The starting design is a 66-residue minibinder modelled against an RNA 2',3'-cyclic phosphodiesterase from Aquabacterium. Nothing here was measured in a lab: the structures and the effect of every change are computed predictions.

Target sequence: MDGFEPKSTRLYNLFLALMPDEQAASRAQSLAMQLGPTQGVAVKAARTARFHVTLFHVGNFLDEVPADTLRATNVVAQSMVATPFKVAFDEVGSFKGKPGRLPVVLLGAASPGLMQFQAELDHKMKRAGLTQGEHHRQFTPHLTLFYGRSPLQAQAIEPITWQARDFVLIRSIVGEGVYIEEGRWPLQPE

Starting binder sequence: QIDEDDYTLEDLLDMLAKLAASGNSAAKKLYKAFKRAVDSGDDDDDDIIFSRSQLRQILQKIAERQ

The two are predicted to dock like this:
Amino acid sequence: MDGFEPKSTRLYNLFLALMPDEQAASRAQSLAMQLGPTQGVAVKAARTARFHVTLFHVGNFLDEVPADTLRATNVVAQSMVATPFKVAFDEVGSFKGKPGRLPVVLLGAASPGLMQFQAELDHKMKRAGLTQGEHHRQFTPHLTLFYGRSPLQAQAIEPITWQARDFVLIRSIVGEGVYIEEGRWPLQPE
Amino acid sequence: QIDEDDYTLEDLLDMLAKLAASGNSAAKKLYKAFKRAVDSGDDDDDDIIFSRSQLRQILQKIAERQ
Repeated sequence: MDGFEPKSTRLYNLFLALMPDEQAASRAQSLAMQLGPTQGVAVKAARTARFHVTLFHVGNFLDEVPADTLRATNVVAQSMVATPFKVAFDEVGSFKGKPGRLPVVLLGAASPGLMQFQAELDHKMKRAGLTQGEHHRQFTPHLTLFYGRSPLQAQAIEPITWQARDFVLIRSIVGEGVYIEEGRWPLQPE
Repeated sequence: QIDEDDYTLEDLLDMLAKLAASGNSAAKKLYKAFKRAVDSGDDDDDDIIFSRSQLRQILQKIAERQ
């Protein structure tokens, strides 16, 4: 069947990420629900399903993601060789943002396994030409819980941990709160 | 932590407002959708990052649609 395209214009955000397992997502949700009210924010349950750790920002695309971009990303992802590694967040705090909308994030997960995996992925993606512009972002592993109204003082938490066993390619429909999984690749068994 | 030279969804929103004020219908639609998401806290603001060149390209494409 011919695709019947509606006339709406959409912006897609395409990124590679780790998704927390169920237990870690539930613990992150519990923390978000503890902290949200201190900021006048009611944390929505739907946000829990979108918890993730971004590994690489592929790009933003109007109306469609090019098929060549998806194909090339799959080639890079399939080439990744790594065994599962632990992700462990032991801090919560705020990133910079617009006044009244600051990301409240889990932090402290810069471990050798995670940092090495991300560095290899970043290198391979850039070699494949899968990058947006000339910016070089420092990789700081984080998981956004919600957007707060004022800066949250950085503080230690009981660690939220899981074993990363796969990674995913997500196409977010910006402004609609919808994630579409475009691919998923397992790490190598131990 | 986001690089200070990066552009955010809120930066795009500000620029869309200007295009919408000039009568661009695609910009009006996007502005409305993004504004609603940002105001509701139901967006992924810190994952939506643009380089300067990407932001220009996106805005140019939107401007071309009238």

The binder has three helices, with a long, aspartate-rich loop between the second and third. This loop lies against the target's R47, R50, R101 and Y147, then continues into binder I48 and F50, which rest on target N13, V174, L11 and N60. Helix 1 offers acidic side chains to target K98 and R101, and helix 2 covers target L11, V174 and G175. Helix 3 runs past target N60 and L62 to T9 and D63. This design is the first baseline, the running best on which each variant is built and against which it is judged.

The variant Q1R+D45N is predicted to be tolerated, without improving on the baseline. At the binder's N-terminus, R1 leaves target F95 and hydrogen bonds to the backbone of target Q138, but approaches the like charge of target R137. In the long loop, N45 loses the salt bridge to target R101 and the packing on Y147, keeping its backbone hydrogen bond to that tyrosine. These changes may be minor or may cancel, and neither substitution is kept.

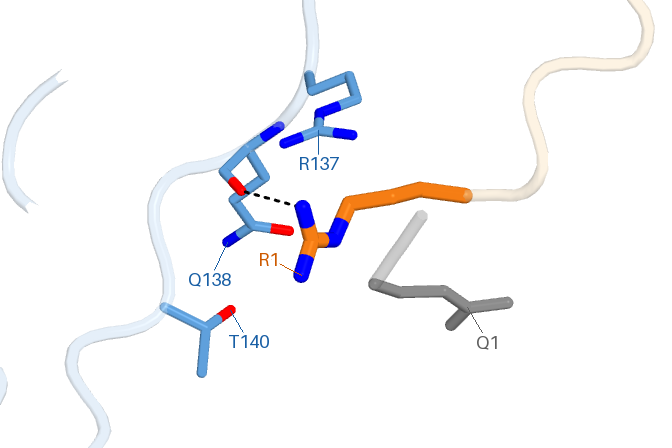
Q1R near target R137, Q138 and T140 (blue), with the old binder laid onto the new pose, the old side chain gray and the new one orange. Here and below, any dashes link polar atoms that lie close in one sampled model; the text goes by what most predictions agree on, which may be fewer bonds.

F34Y+G41V is predicted to impair binding and is dropped. In helix 2, Y34 adds a hydrogen bond to the backbone of target L11 but loses contact with target G175. Binder residue 41 trades its backbone hydrogen bond to target R47 for one to Y147, and its neighbours D42 and D43 lose their salt bridges to target R50 and R101. Glycine permits backbone shapes that valine resists, so a rearranged loop is a plausible cause, although neither substitution is tested alone.

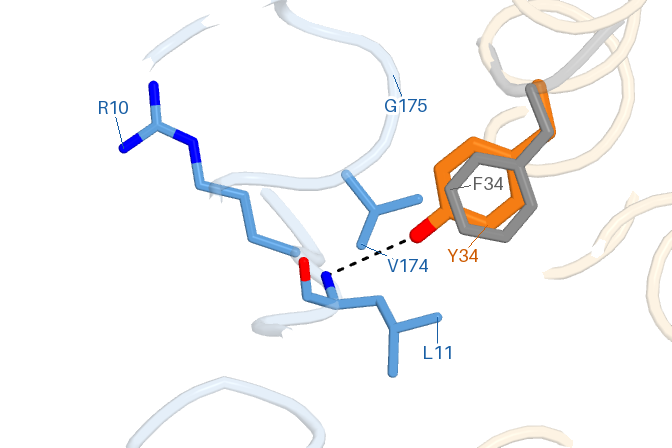
F34Y beside target R10, L11, V174 and G175.

With E10D, predicted affinity is about the same, and the baseline stays. The shorter acid in helix 1 still lies against target K98 but no longer forms a salt bridge with target R101. Elsewhere, binder I49 gains a backbone hydrogen bond to target Q132, which may offset the loss.

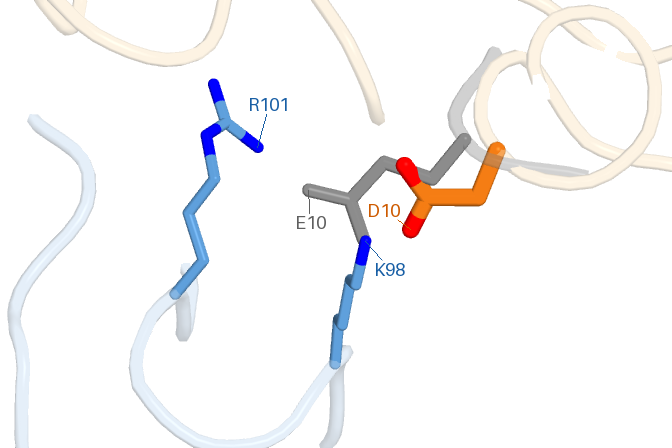
E10D with target K98 and R101.

A37N+R65N is expected to reduce affinity and is set aside. N37 in helix 2 rests on target G175 much as alanine does. Near the end of helix 3, the short, neutral N65 loses arginine's hydrogen bond to target T9 and salt bridge to target D63. Binder G41 and D44 also lose their bonds to target R47, so the cost may extend beyond the substituted sites.

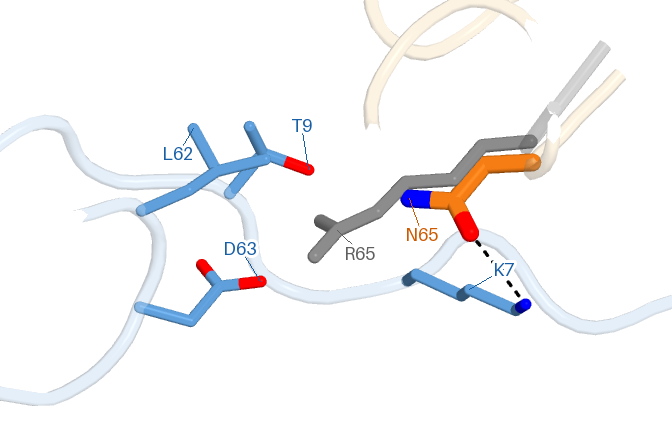
R65N with target K7, T9, L62 and D63.

S40L is predicted to be tolerated but brings no gain, so serine remains. At this helix 2 position either side chain only grazes target K44, which suggests that a larger hydrophobic group has little surface to bury.

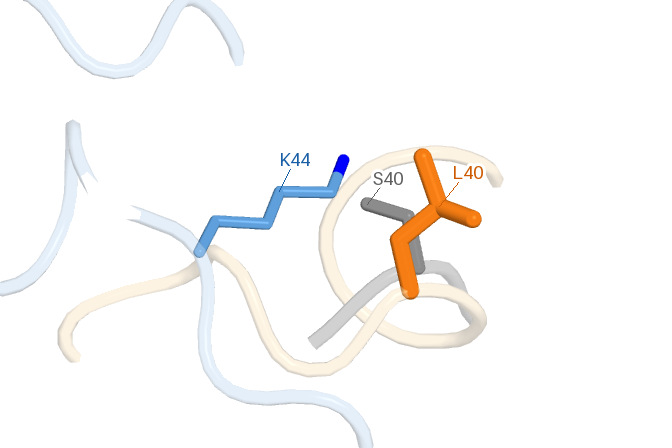
S40L next to target K44.

Predicted affinity is lower for I62M+R65W, and the pair is discarded. In helix 3, M62 loses most of isoleucine's contact with target L62. W65 spreads over target F4, P6, T9, L62 and D63, but gives up arginine's hydrogen bond and salt bridge, and the binder loop again loses bonds to target R47. The broad aromatic contact apparently does not repay these losses.

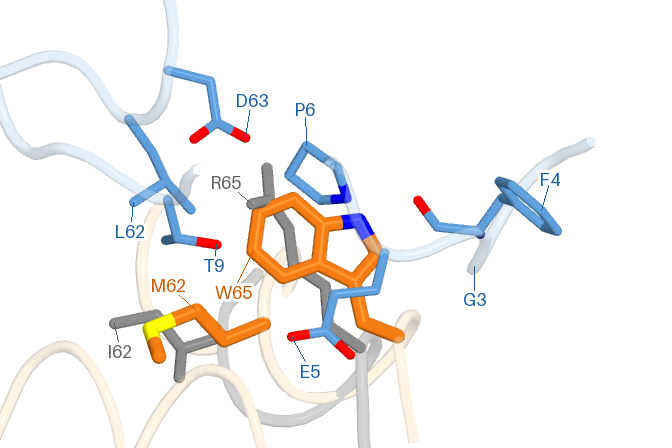
R65W and I62M among target F4, P6, T9, L62 and D63.

E10D+A33K is predicted to improve binding and becomes the baseline. In helix 2, A33 hardly reaches target G175, whereas K33 lies along G175 and E176 and forms a salt bridge with the latter, despite the nearby positive charge of target R10. Binder D10 keeps its contacts with target K98 and R101 this time. Because E10D alone makes little difference, the lysine is the likely source of the gain, its long chain supplying packing while its tip reaches an opposite charge.

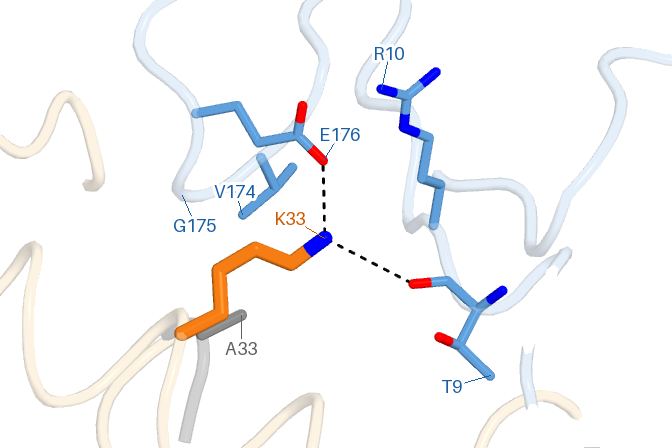
A33K with target T9, R10, G175 and E176.

D42E leaves predicted affinity essentially unchanged and is not adopted. The longer loop acid exchanges a salt bridge with target R50 for packing and a salt bridge with target K44, while binder V38 stops packing on target R101. On this basic patch, one positive partner seems about as useful as another.

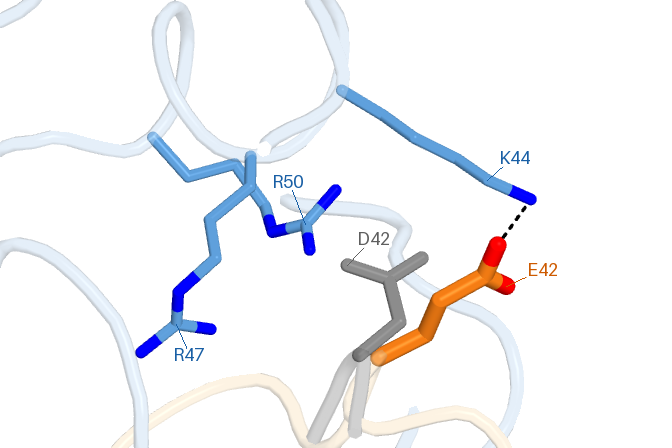
D42E near target K44, R47 and R50.

I48Q+Q66L is predicted to be damaging, so the baseline is unchanged. In the long loop, Q48 rests on target N13 and V174 as isoleucine does, but binder I49 and Q54 each lose a hydrogen bond to target N60. At the binder's C-terminus, residue 66 makes no lasting contact with the target as either glutamine or leucine. The likelier cause is therefore position 48, where a polar amide may suit the hydrophobic surface of target V174 poorly and unsettle the adjoining loop, although no variant isolates it.

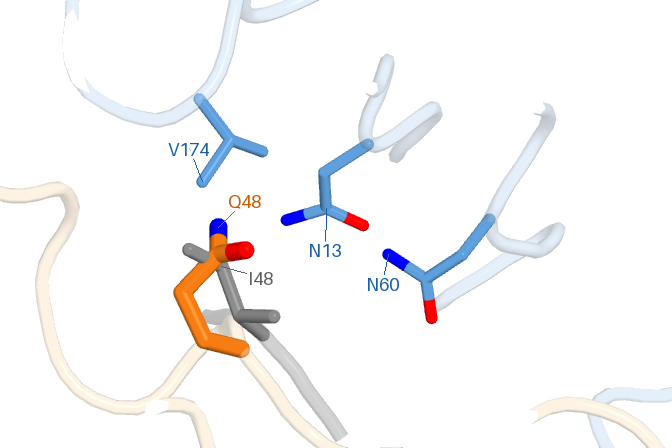
I48Q with target N13, N60 and V174.

D43E is expected to enhance affinity, and it joins the baseline. In the binder loop, D43 forms a salt bridge with target R101. E43 instead holds that arginine through its own backbone, packs against target V174 and hydrogen bonds to the backbone of target G175. The extra methylene probably helps here because it brings a different surface within reach, whereas at position 42 it mainly switches charged partners.

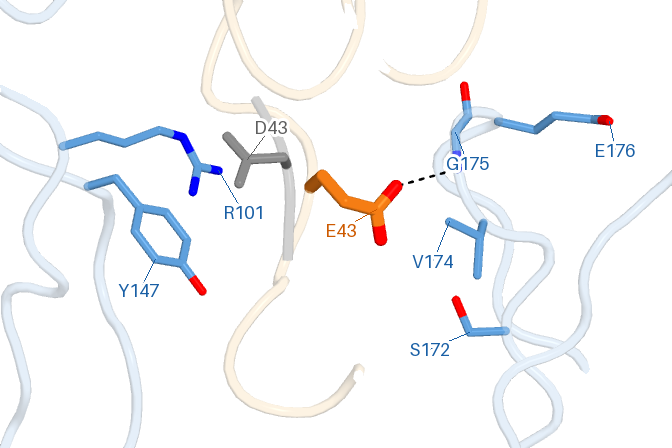
D43E with target R101, Y147, V174 and G175.

D45P+D46H is predicted to be advantageous, and both substitutions are carried forward. In the same loop, P45 gives up a salt bridge to target R101 and hydrogen bonding to Y147, and lays its ring against that tyrosine. H46 lets go of target H142 but keeps hydrogen bonds to target T144 and Y147, while adding packing on those two and on P103. Other binder residues take over the partners left behind, with D47 bonding to target H142 and D10 pairing with target R101. Closer packing and a stiffer loop could both contribute, but the credit cannot be divided.

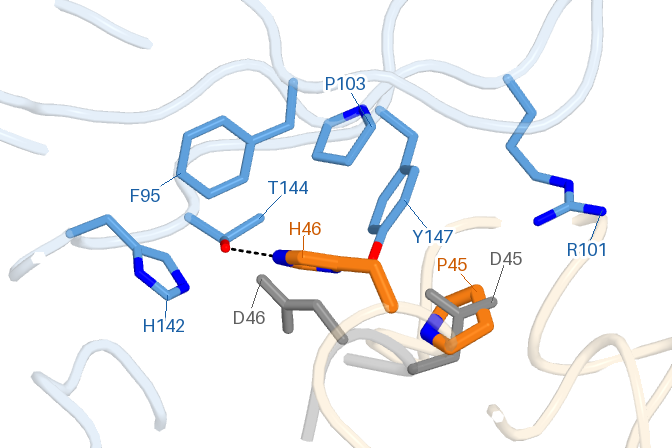
D46H and D45P among target R101, P103, H142, T144 and Y147.

For D6E+A26V, predicted affinity holds level and the baseline is retained. In the N-terminal loop, E6 swaps a salt bridge with target R137 for packing on H135. In helix 2, V26 reaches target T9, where alanine has no lasting contact. These changes appear either small or balanced.

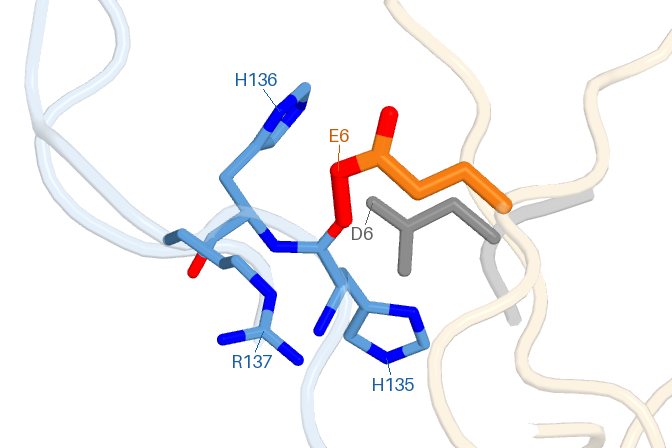
D6E beside target H135, H136 and R137.

I58T is predicted to be tolerated, though it is not kept. The smaller, more polar side chain in helix 3 stays on target L62 but leaves N60. Binder R65 gains contact with target L62 as binder F50 loses contact with target L11, so the packing seems to redistribute at little net cost.

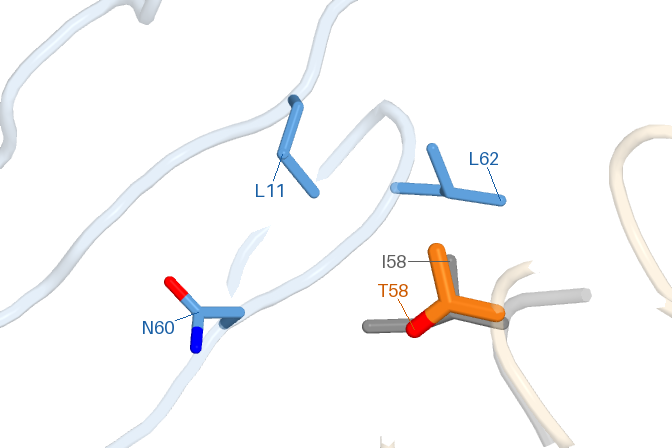
I58T with target L11, N60 and L62.

F50L+R65V is predicted to be severely damaging and is rejected. In the loop, L50 retains target N60 but no longer spans to L11. V65 has no stable contact with the target, forfeiting the bonds to T9 and D63. Binder H46, D47 and S51 also lose contacts with target Y147, H142 and Q132, respectively. Since the L11 contact disappears harmlessly with I58T, its loss alone is an unlikely explanation. Loosening the loop and helix 3 together is more plausible.

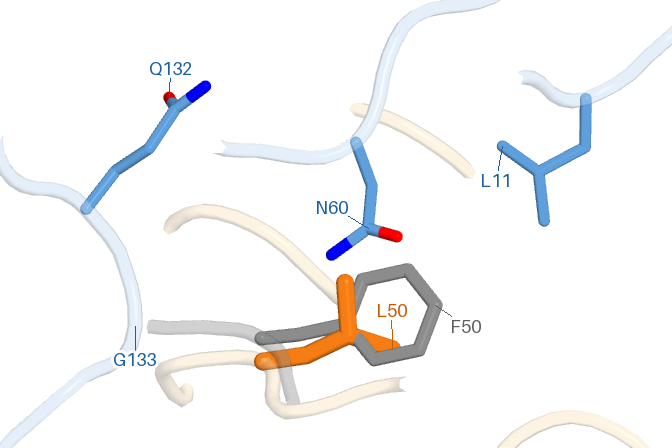
F50L with target L11, N60, Q132 and G133.

D44K+Q54E is expected to leave affinity much as it is, so the baseline stands. Reversing the charge at loop position 44 removes a salt bridge to target R47, but the lysine packs on target T144 and Y147. In helix 3, E54 preserves hydrogen bonding to target N60, adds a bond to its backbone and packs on G59, N60 and Q132. Gains at one site may mask losses at the other.

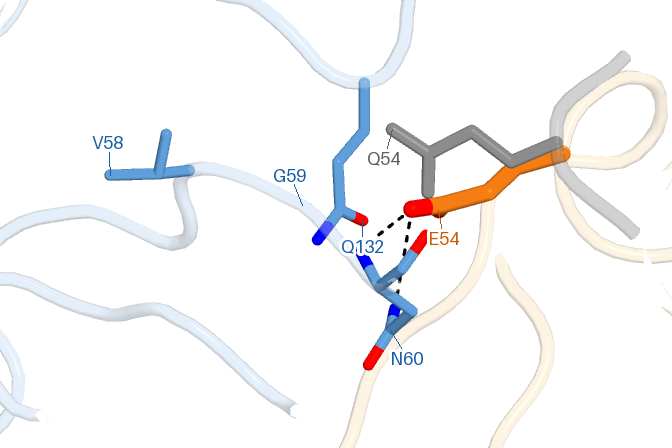
Q54E near target V58, G59, N60 and Q132.

R65K is predicted to be tolerated, with no advantage that would displace arginine. Lysine keeps the salt bridge to target D63 and packs on target T9 in place of a hydrogen bond. Asparagine, tryptophan and valine here all lose that salt bridge, and all occur in variants with lower predicted affinity. This points to positive charge as the useful feature, although each of those variants carries a second substitution.

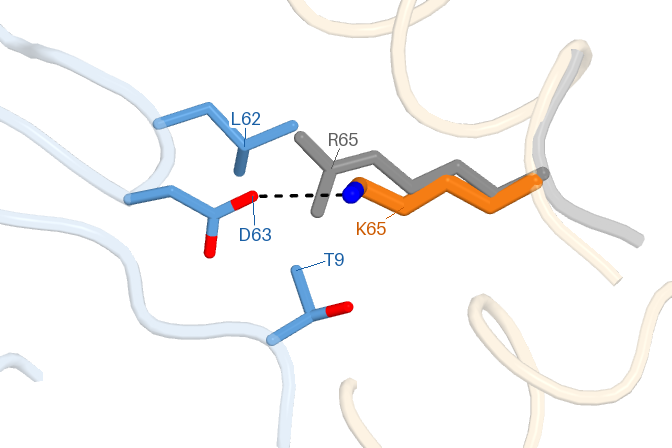
R65K with target T9, L62 and D63.

With H46Y+Q54L, predicted affinity is far lower, and neither substitution is kept. Y46 abandons histidine's hydrogen bonds to target T144 and Y147 and shifts toward K96, G97 and K98, suggesting that the larger ring does not fit the same way. L54 still touches target N60 and Q132, but its side chain cannot hydrogen bond. The loop's charge pairs also reshuffle, with binder D44 losing target R47 and binder D42 gaining target R50. Either substitution, or both, could be responsible.

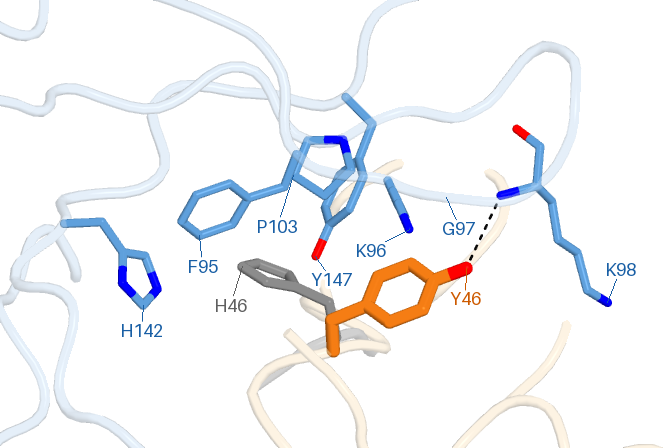
H46Y among target K96, G97, K98, P103 and Y147.

The best design overall is E10D+A33K+D43E+D45P+D46H. It is predicted to bind far better than the starting design, and its interface is modelled with confidence.

Final binder sequence: QIDEDDYTLDDLLDMLAKLAASGNSAAKKLYKKFKRAVDSGDEDPHDIIFSRSQLRQILQKIAERQ

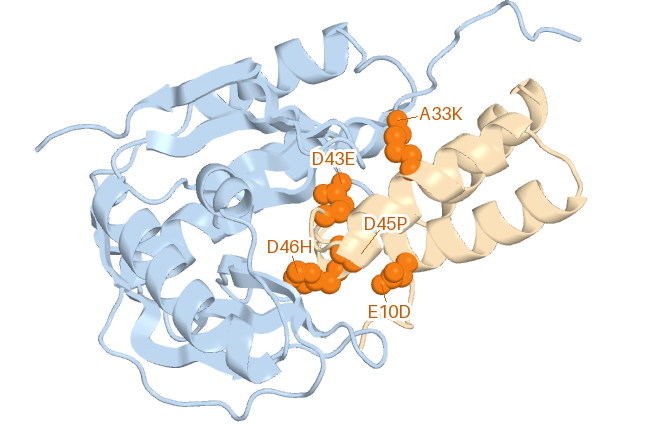
The final complex, with the target pale blue, the binder pale orange and the side chains that differ from the start as orange spheres.

For this target, the predictions favor a long binder loop that combines packing with well-placed hydrogen bonds, rather than relying on negative charge alone. That means glutamate at 43 reaching target V174 and G175, and proline and histidine at 45 and 46 against target Y147, with the histidine also bonding to T144. Hydrophobic I48 and F50 continue the interface across target V174, N13, L11 and N60. On the helices, the favored side chains are lysine at 33 facing target E176, a hydrogen-bonding group at 54 for target N60, and a positive charge at 65 for target D63.

Binder positions 10, 40, 42 and 58 accept the single substitutions tried with little predicted effect. The changes to avoid are all inferred from paired substitutions: removing the charge at 65, making 48 polar, shrinking F50, placing tyrosine at 46 together with leucine at 54, and combining tyrosine at 34 with valine in place of the flexible G41.